The target is a cytochrome c domain-containing protein from Betaproteobacteria. Its site combines helices, a short strand and neighbouring loops, with hydrophobic patches lying beside charged side chains.

Target sequence: MKRLFSQGLFAALALCAFSTSYAASSPEVEALVKEGHRLFTTEKFNGNGRVCETCHVAGGKTAGHLPNGKPMPSLMNAAAVFPRVRHGQVTSLEDQVRKCVGGAIEGTPPEYGSKELGALSVYITSLSEGKAIELGGTPQ

Starting nanobody (VHH) sequence: QVQLQESGGGLVQAGGSLRLSCAVSGISIILRTMYWYRQAPGKQRELVAIIHAADLMIYADSAKGRFTISRDNTKNTVYLQMDNLKPEDTAVYYCNAIIDGREYWGQGTQVTVSS

This is the structural model for those sequences.
């Protein structure tokens, strides 16, 4: 009864089950994610000794703290809420990364178009893959 | 000076496809986040797709599964492939970049999907 096609579709679905071990992003993307994570956890940007992970705990995957101890949201889904508009000011993800480096870290923000800013942006974006776009949203 | 120029719009029947292009000059798009927006008549401009550094991509729900954002770094050009077009996709499509809080927009390209 229909087993023939269903079994054939099952074989194809079994191949789809193997595709749940999807090949990762391109090697170039994976390298940037790793470099972005390294920068996130270790780079001080010639600032006050803080790194991104000082405030964005657990690689940004859990809620963290501002320097004054107030809680702040995780970076999960953060890239998906950009560009963000607040008080008439538009902010890209890259703008926000540079603001955090110049602010909380008191460091030298990486320049637009640099590999450092790109790698950090790719790392943060990797935390949001598959999330819906949230226009005007705020990272929690 | 940064300039964005969209092309590839036009009239297409429902179910058809179009590829939009955004030629960028004055800056490199390498490792830079680029955006596609659209604005239908009488509606607010809405975000359709984002391509982040290293080609990580995010889509609005209305675009998922039908639209594909991409770029060619050697041509400094961003693309929006639109498949299975619907009349609801009728809009002016804009590419956009944001650098240091400043928005850069193209002039837009009209997409009209007839039933």
């Amino acid at each position: 009864m229909k087993r023939l096609f269903s079994q054939g579709l099952f074989a194809a679905l079994a191949l789809c089950a193997f595709s749940t071990s999807y090949a990762a992003s391109s090697p170039e993307v994976e390298a940037l994610v790793k470099e972005g994570h390294r920068l996130f956890t270790t780079e001080k940007f010639n600032g006050n000794g803080r790194v991104c992970e000082t405030c964005h705990v657990a690689g940004g995957k859990t809620a963290g703290h501002l320097p004054n101890g107030k809680p702040m949201p995780s970076l999960m889904n953060a890239a998906a809420v950009f560009p963000r508009v607040r008080h008439g000011q538009v902010t890209s993800l890259e703008d926000q990364v540079r603001k955090c480096v110049g602010g909380a870290i008191e460091g030298t923000p990486p320049e637009y178009g640099s590999k450092e800013l790109g790698a950090l942006s790719v790392y943060i974006t990797s935390l949001s893959e598959g999330k819906a776009i949230e226009l005007g949203g705020t990272p929690q | 000076q940064v300039q964005l120029q969209e092309s590839g719009g036009g009239l297409v029947q429902a179910g058809g496809s179009l590829r939009l292009s955004c030629a960028v000059s004055g800056i490199s798009i390498i490792l830079r986040t680029m955006y596609w927006y659209r604005q239908a008549p009488g509606k607010q401009r809405e975000l359709v797709a984002i391509i982040h550094a290293a080609d990580l991509m995010i889509y609005a729900d209305s675009a998922k599964g039908r639209f594909t954002i991409s770029r060619d770094n050697t041509k400094n050009t961003v693309y929006l492939q639109m498949d299975n077009l619907k009349p609801e996709d009728t809009a002016v499509y804009y590419c956009n970049a944001i650098i240091d809080g400043r928005e850069y927009w193209g002039q837009g390209t009209q997409v009209t999907v007839s039933s």

All structures and effects on binding were computed rather than measured. Residues are numbered sequentially along each chain, not by an antibody scheme. Each mutant was compared with the parent sequence, the best design up to that point, and only improvements were carried forward.

## Mutant 1: Y35R/G101A

Engineered into the starting sequence, Y35R/G101A greatly loosened predicted binding. Tyr35 in CDR1 had packed against target Pro83, while the backbone of Gly101 in CDR3 had hydrogen-bonded to target Asp95. The mutant could not be placed reliably on the target, leaving its contacts unknown.

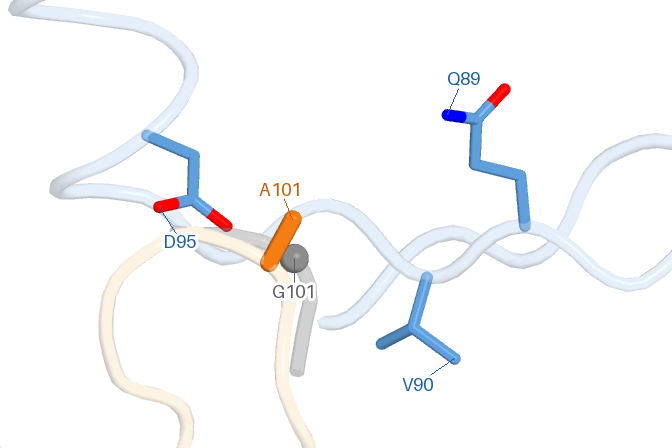
G101A near target Gln89, Val90 and Asp95, with the old side chain gray, the new one orange and target residues blue. Here and below, any dashes link polar atoms that lie close in one sampled model; a bond that most other predictions lack is treated as absent in the text.

## Mutant 2: I50T/D100F

When I50T/D100F was applied, predicted binding fell sharply. Ile50 in CDR2 had rested against target Ile133. Asp100 in CDR3 had made backbone hydrogen bonds to target Asp95 and Tyr112 and packed against the latter. No dependable complex emerged to show whether the polar threonine or the bulky phenylalanine was at fault.

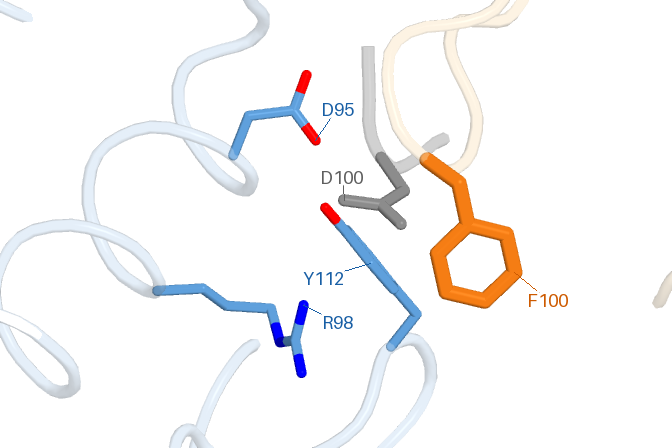
D100F beside target Asp95, Arg98 and Tyr112.

## Mutant 3: Y35L/D100I

Once Y35L/D100I was in the sequence, predicted affinity was much lower. Leucine removed the aromatic ring facing target Pro83, and isoleucine put a branched hydrocarbon where the binder had approached target Asp95. The binding geometry was too uncertain to separate their effects.

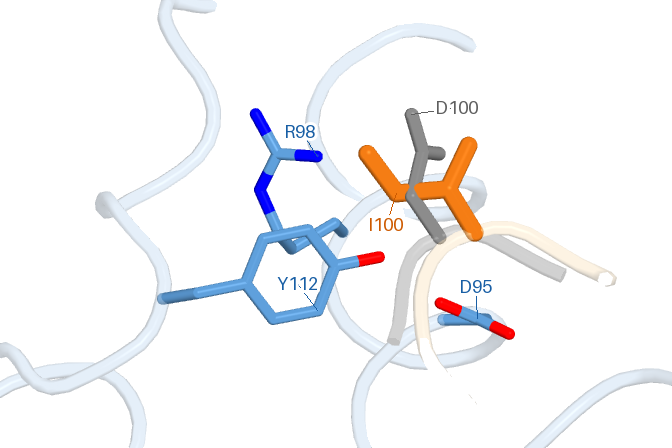
D100I with target Asp95, Arg98 and Tyr112.

## Mutant 4: Y35R/A53Y

Our model estimated that Y35R/A53Y greatly diminished binding. Ala53 in CDR2 had lain against Gly118 in a target helix, where a tyrosine might not fit. However, no reliable arrangement was found, and Y35R again replaced the ring beside target Pro83.

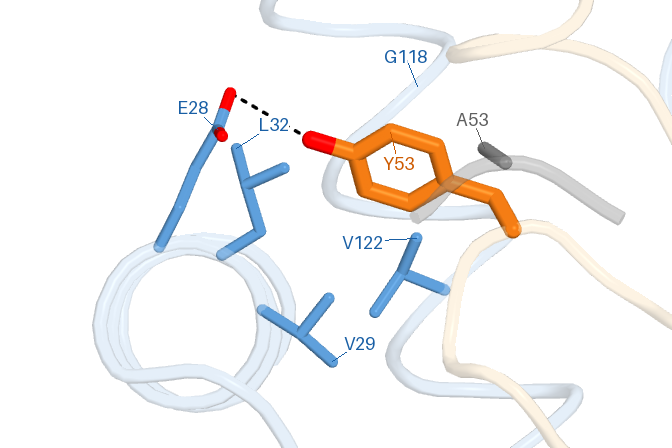
A53Y among target Val29, Leu32, Gly118 and Val122.

## Mutant 5: Y35F/D100Q

Introduced into the parent sequence, Y35F/D100Q loosened predicted binding. Phenylalanine kept the ring that had met target Pro83 but lacked the hydroxyl, and glutamine removed a negative charge near target Asp95. These conservative changes cost less than the earlier pairs, although the new contacts remained uncertain.

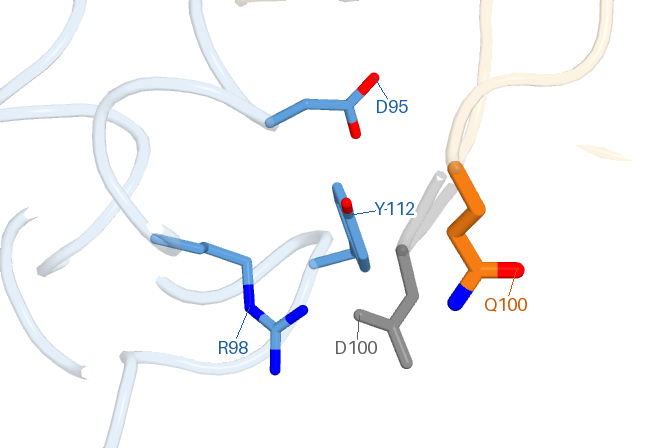
D100Q near target Asp95, Arg98 and Tyr112.

## Mutant 6: I50F/Y59W

With I50F/Y59W applied to CDR2, predicted binding went down. Phe50 still packed against target Ile133, which Trp59, like the tyrosine before it, only grazed. Binder Ala53 lost its contact with target Gly118, suggesting that the larger rings shifted the loop.

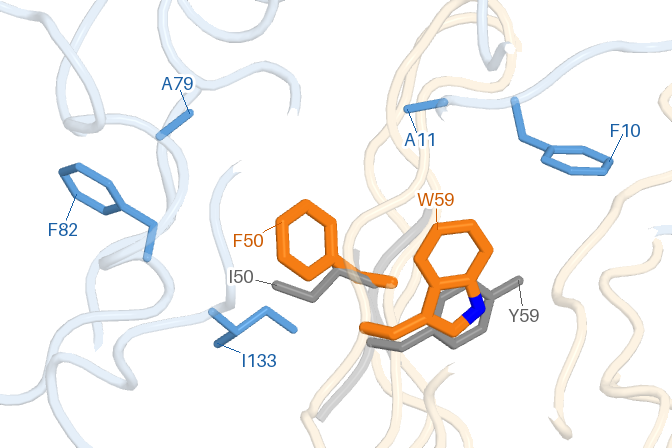
I50F/Y59W with target Ala79, Phe82 and Ile133.

## Mutant 7: T33A/Y35W

Once T33A/Y35W was present, expected affinity was far lower. Thr33 in CDR1 had hydrogen-bonded to target Glu94 through both backbone and side chain. Alanine lacked the hydroxyl, and tryptophan may have crowded target Pro83, but there was no trustworthy structure to test either explanation.

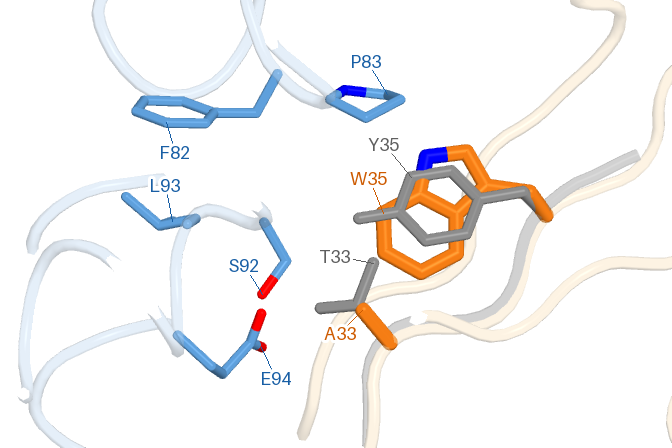
T33A/Y35W near target Phe82, Pro83 and Glu94.

## Mutant 8: L56S/I58V

The model estimated that L56S/I58V diminished binding. In CDR2, Leu56 had covered target Val29, Val122 and Thr125, and Ile58 had met target Ile133. Shortening both plausibly sacrificed hydrophobic packing, though the mutant's position on the target was unresolved.

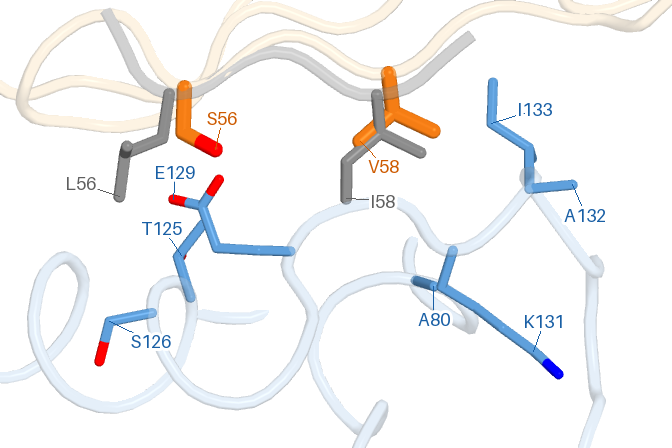
L56S/I58V beside target Thr125, Ser126 and Ile133.

## Mutant 9: A54G/D100N

Engineered into the parent sequence, A54G/D100N greatly tightened predicted binding. Ala54 in CDR2 had packed against target Val29 and Leu32, which Gly54 only brushed. Asn100 kept the backbone hydrogen bonds to target Asp95 and Tyr112 and the packing against Tyr112, but no longer held a negative charge beside Asp95. Binder Thr33 lost its backbone bond to target Glu94.

Relief of repulsion, extra room at the target helix, or both could account for the gain. This mutant became the parent sequence.

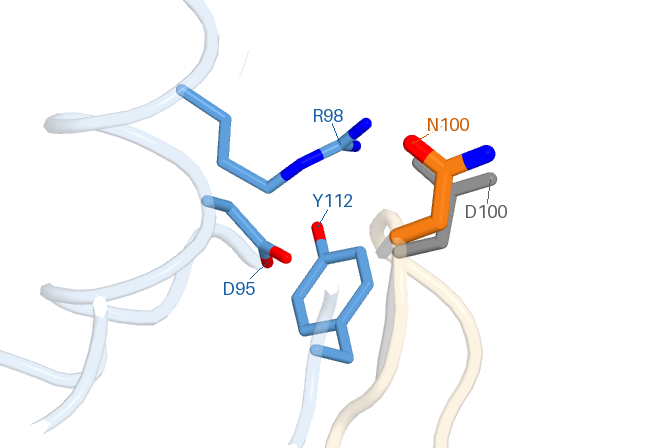
D100N alongside target Asp95, Arg98 and Tyr112.

## Mutant 10: H52R/G101Q

When H52R/G101Q was applied, predicted binding went up. His52 in CDR2 had scarcely reached target Val122 and Thr125, whereas Arg52 packed against target Leu93, formed a salt bridge with Glu94 and hydrogen-bonded to Thr125. Binder Ile58 lost its packing against that threonine.

Gln101 retained glycine's backbone bonds to target Gln89 and Asp95. It also lay against target Gln89, Val90, Asp95 and Lys99, and hydrogen-bonded to Thr91, Lys99 and the Val90 backbone. Both longer side chains appeared to reach unused polar partners, and both were carried into the new parent sequence.

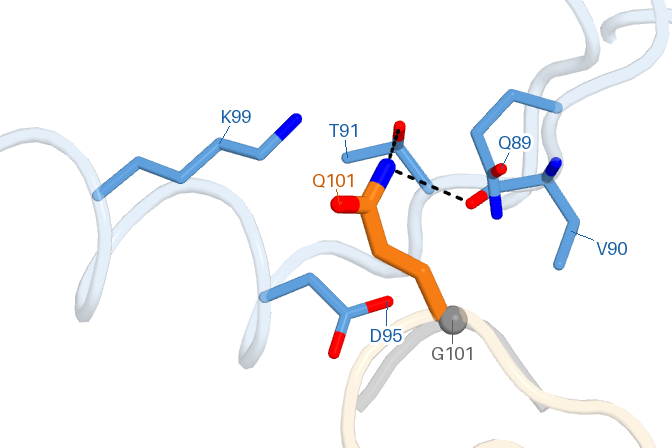
G101Q among target Gln89, Val90, Thr91, Asp95 and Lys99.

## Mutant 11: N100D/Q101N

Once N100D/Q101N was in the sequence, predicted affinity was essentially unchanged. Asp100 kept the contacts of asparagine. The shorter Asn101 lost target Lys99 and the backbone bond to Gln89, but still bonded to Val90, Thr91 and Asp95. Aspartate showed no close charge conflict here, so any penalty at position 100 seemed to depend on its surroundings. The parent sequence was retained.

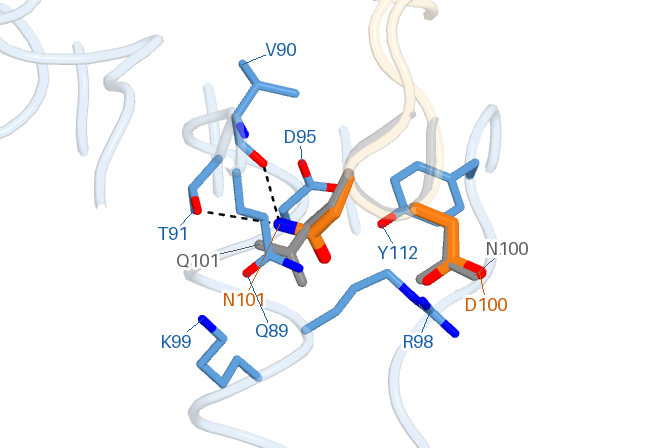
N100D/Q101N with target Thr91, Asp95, Lys99 and Tyr112.

## Mutant 12: I58N/E103A

Our model estimated that I58N/E103A left binding about the same. Packing of Ile58 against target Ile133, and of CDR3 Glu103 against target Val90, dwindled to glancing contact. Binder Arg52 also lost its interactions with target Leu93, Glu94 and Thr125. The contacts did not explain why these losses were tolerated, and neither mutation was kept.

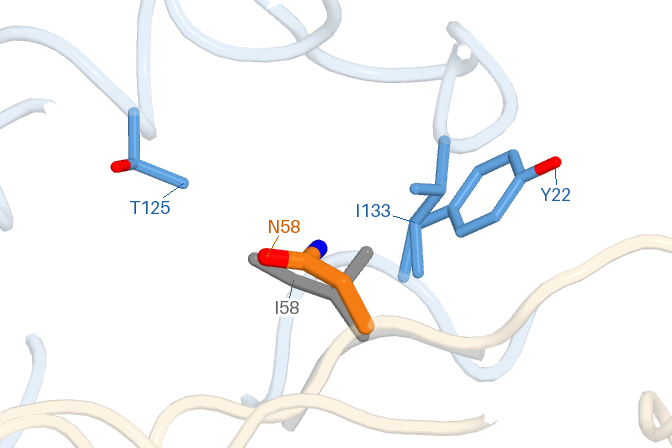
I58N near target Tyr22, Thr125 and Ile133.

## Mutant 13: G54R/I98V

Built into the parent sequence, G54R/I98V greatly loosened modelled binding. Arg54 packed against target Leu32 but brought its positive charge close to target Lys115. In CDR3, Val98 kept isoleucine's contacts with target Val90 and Ser92 but lost Pro83. Repulsion, lost packing or both probably outweighed the contacts gained elsewhere with target Gly113 and Thr125.

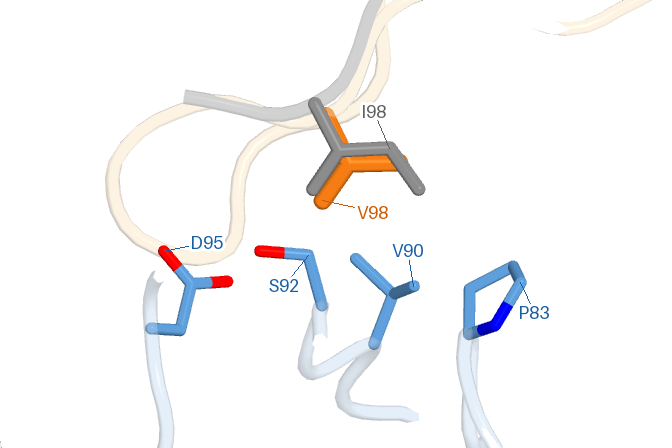
I98V beside target Pro83, Val90 and Ser92.

## Mutant 14: T33H/I50V

With T33H/I50V applied, predicted binding dropped steeply. His33 packed against target Leu93 and Glu94 without threonine's hydrogen bond, and Val50 lost a faint contact with target Phe82. Binder Arg52 exchanged target Leu93 and Glu94 for the backbones of Ala79 and Phe82, while binder Gln101 lost its bond to target Lys99. The larger histidine may have disrupted the polar network around Glu94.

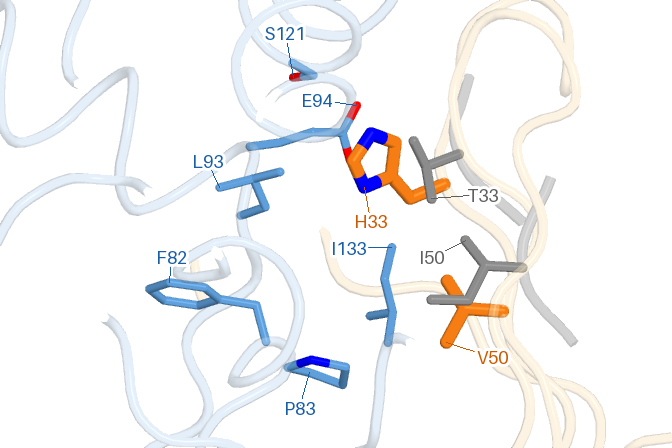
T33H/I50V with target Phe82, Leu93, Glu94 and Ile133.

## Mutant 15: Y35D/I99L

Once Y35D/I99L was introduced, computed affinity was much lower. Leu99 in CDR3 met target Tyr112 as isoleucine had, but Asp35 hardly reached target Pro83. Binder Gln101 also lost packing against target Val90, although contacts appeared elsewhere with Gly113 and Thr125. Aromatic rings pack well against proline, making the loss of tyrosine the likelier cause.

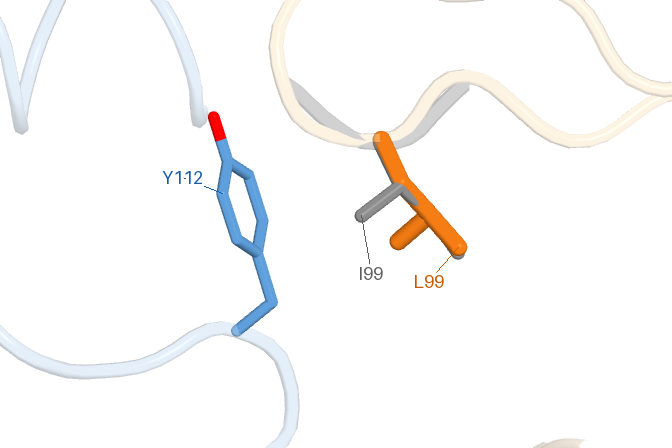
I99L next to target Tyr112.

## Mutant 16: R32A/D55E

The model estimated that R32A/D55E reduced binding. Arg32 in CDR1 had lain against target Tyr112, whereas alanine made no lasting contact. Position 55 in CDR2 only skimmed target Val29 with either acid. The lost packing probably mattered more than a new hydrogen bond from binder Asn100 to target Arg98.

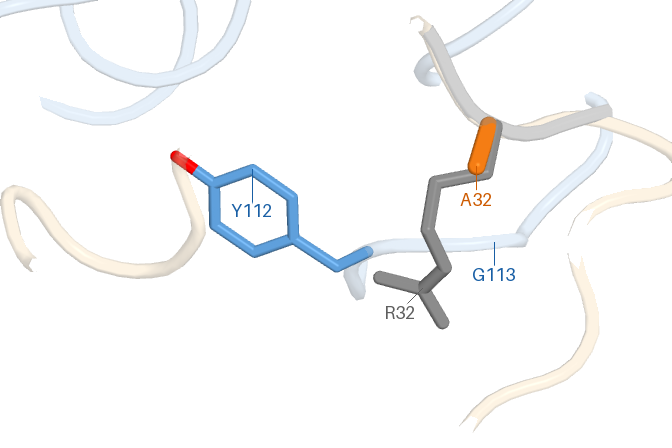
R32A near target Tyr112 and Gly113.

## Mutant 17: R32W/G54S

Engineered into the parent sequence, R32W/G54S greatly weakened predicted binding. Trp32 kept the contact with target Tyr112 and added Gly113, while Ser54 packed against target Glu28, Val29 and Leu32, which glycine had only grazed. The added contacts did not explain the loss, although crowding at either position was possible.

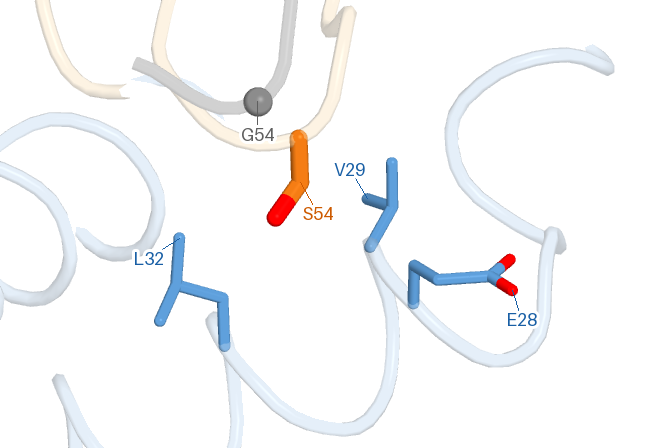
G54S beside target Glu28, Val29 and Leu32.

## The resulting design

The best design was mutant 10, which carried H52R/A54G/D100N/G101Q and was predicted to bind far better than the starting nanobody, with a confidently modelled interface.

Final sequence: QVQLQESGGGLVQAGGSLRLSCAVSGISIILRTMYWYRQAPGKQRELVAIIRAGDLMIYADSAKGRFTISRDNTKNTVYLQMDNLKPEDTAVYYCNAIINQREYWGQGTQVTVSS

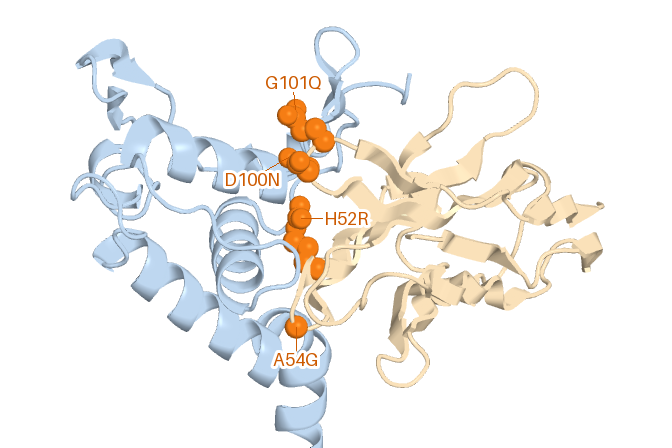
The whole final complex, with the target pale blue, the binder pale orange and side chains that differ from the start as orange spheres.

Because mutations came in pairs, preferences at single positions remain inferences. The predictions favored a CDR3 whose backbone bonded to target Gln89, Asp95 and Tyr112, with asparagine at position 100 and glutamine at 101 reaching the target strand. Aspartate and asparagine together served about as well. Hydrophobic support came from binder Tyr35 and Ile98 around target Pro83, Ile99 and the Arg32 side chain against target Tyr112, and Leu56 across the target helices. Binder Thr33 and Arg52 supplied polar partners for target Glu94, although the Arg52 contacts, like those at positions 58 and 103, appeared dispensable in one mutant.

The predictions also favored small residues where CDR2 met the helices, namely alanine at 53 and glycine at 54. They disfavored designs that replaced Tyr35 or Thr33, shortened Leu56 or Ile98, put a hydrophobic side chain at 100, or brought positive charge close to target Lys115.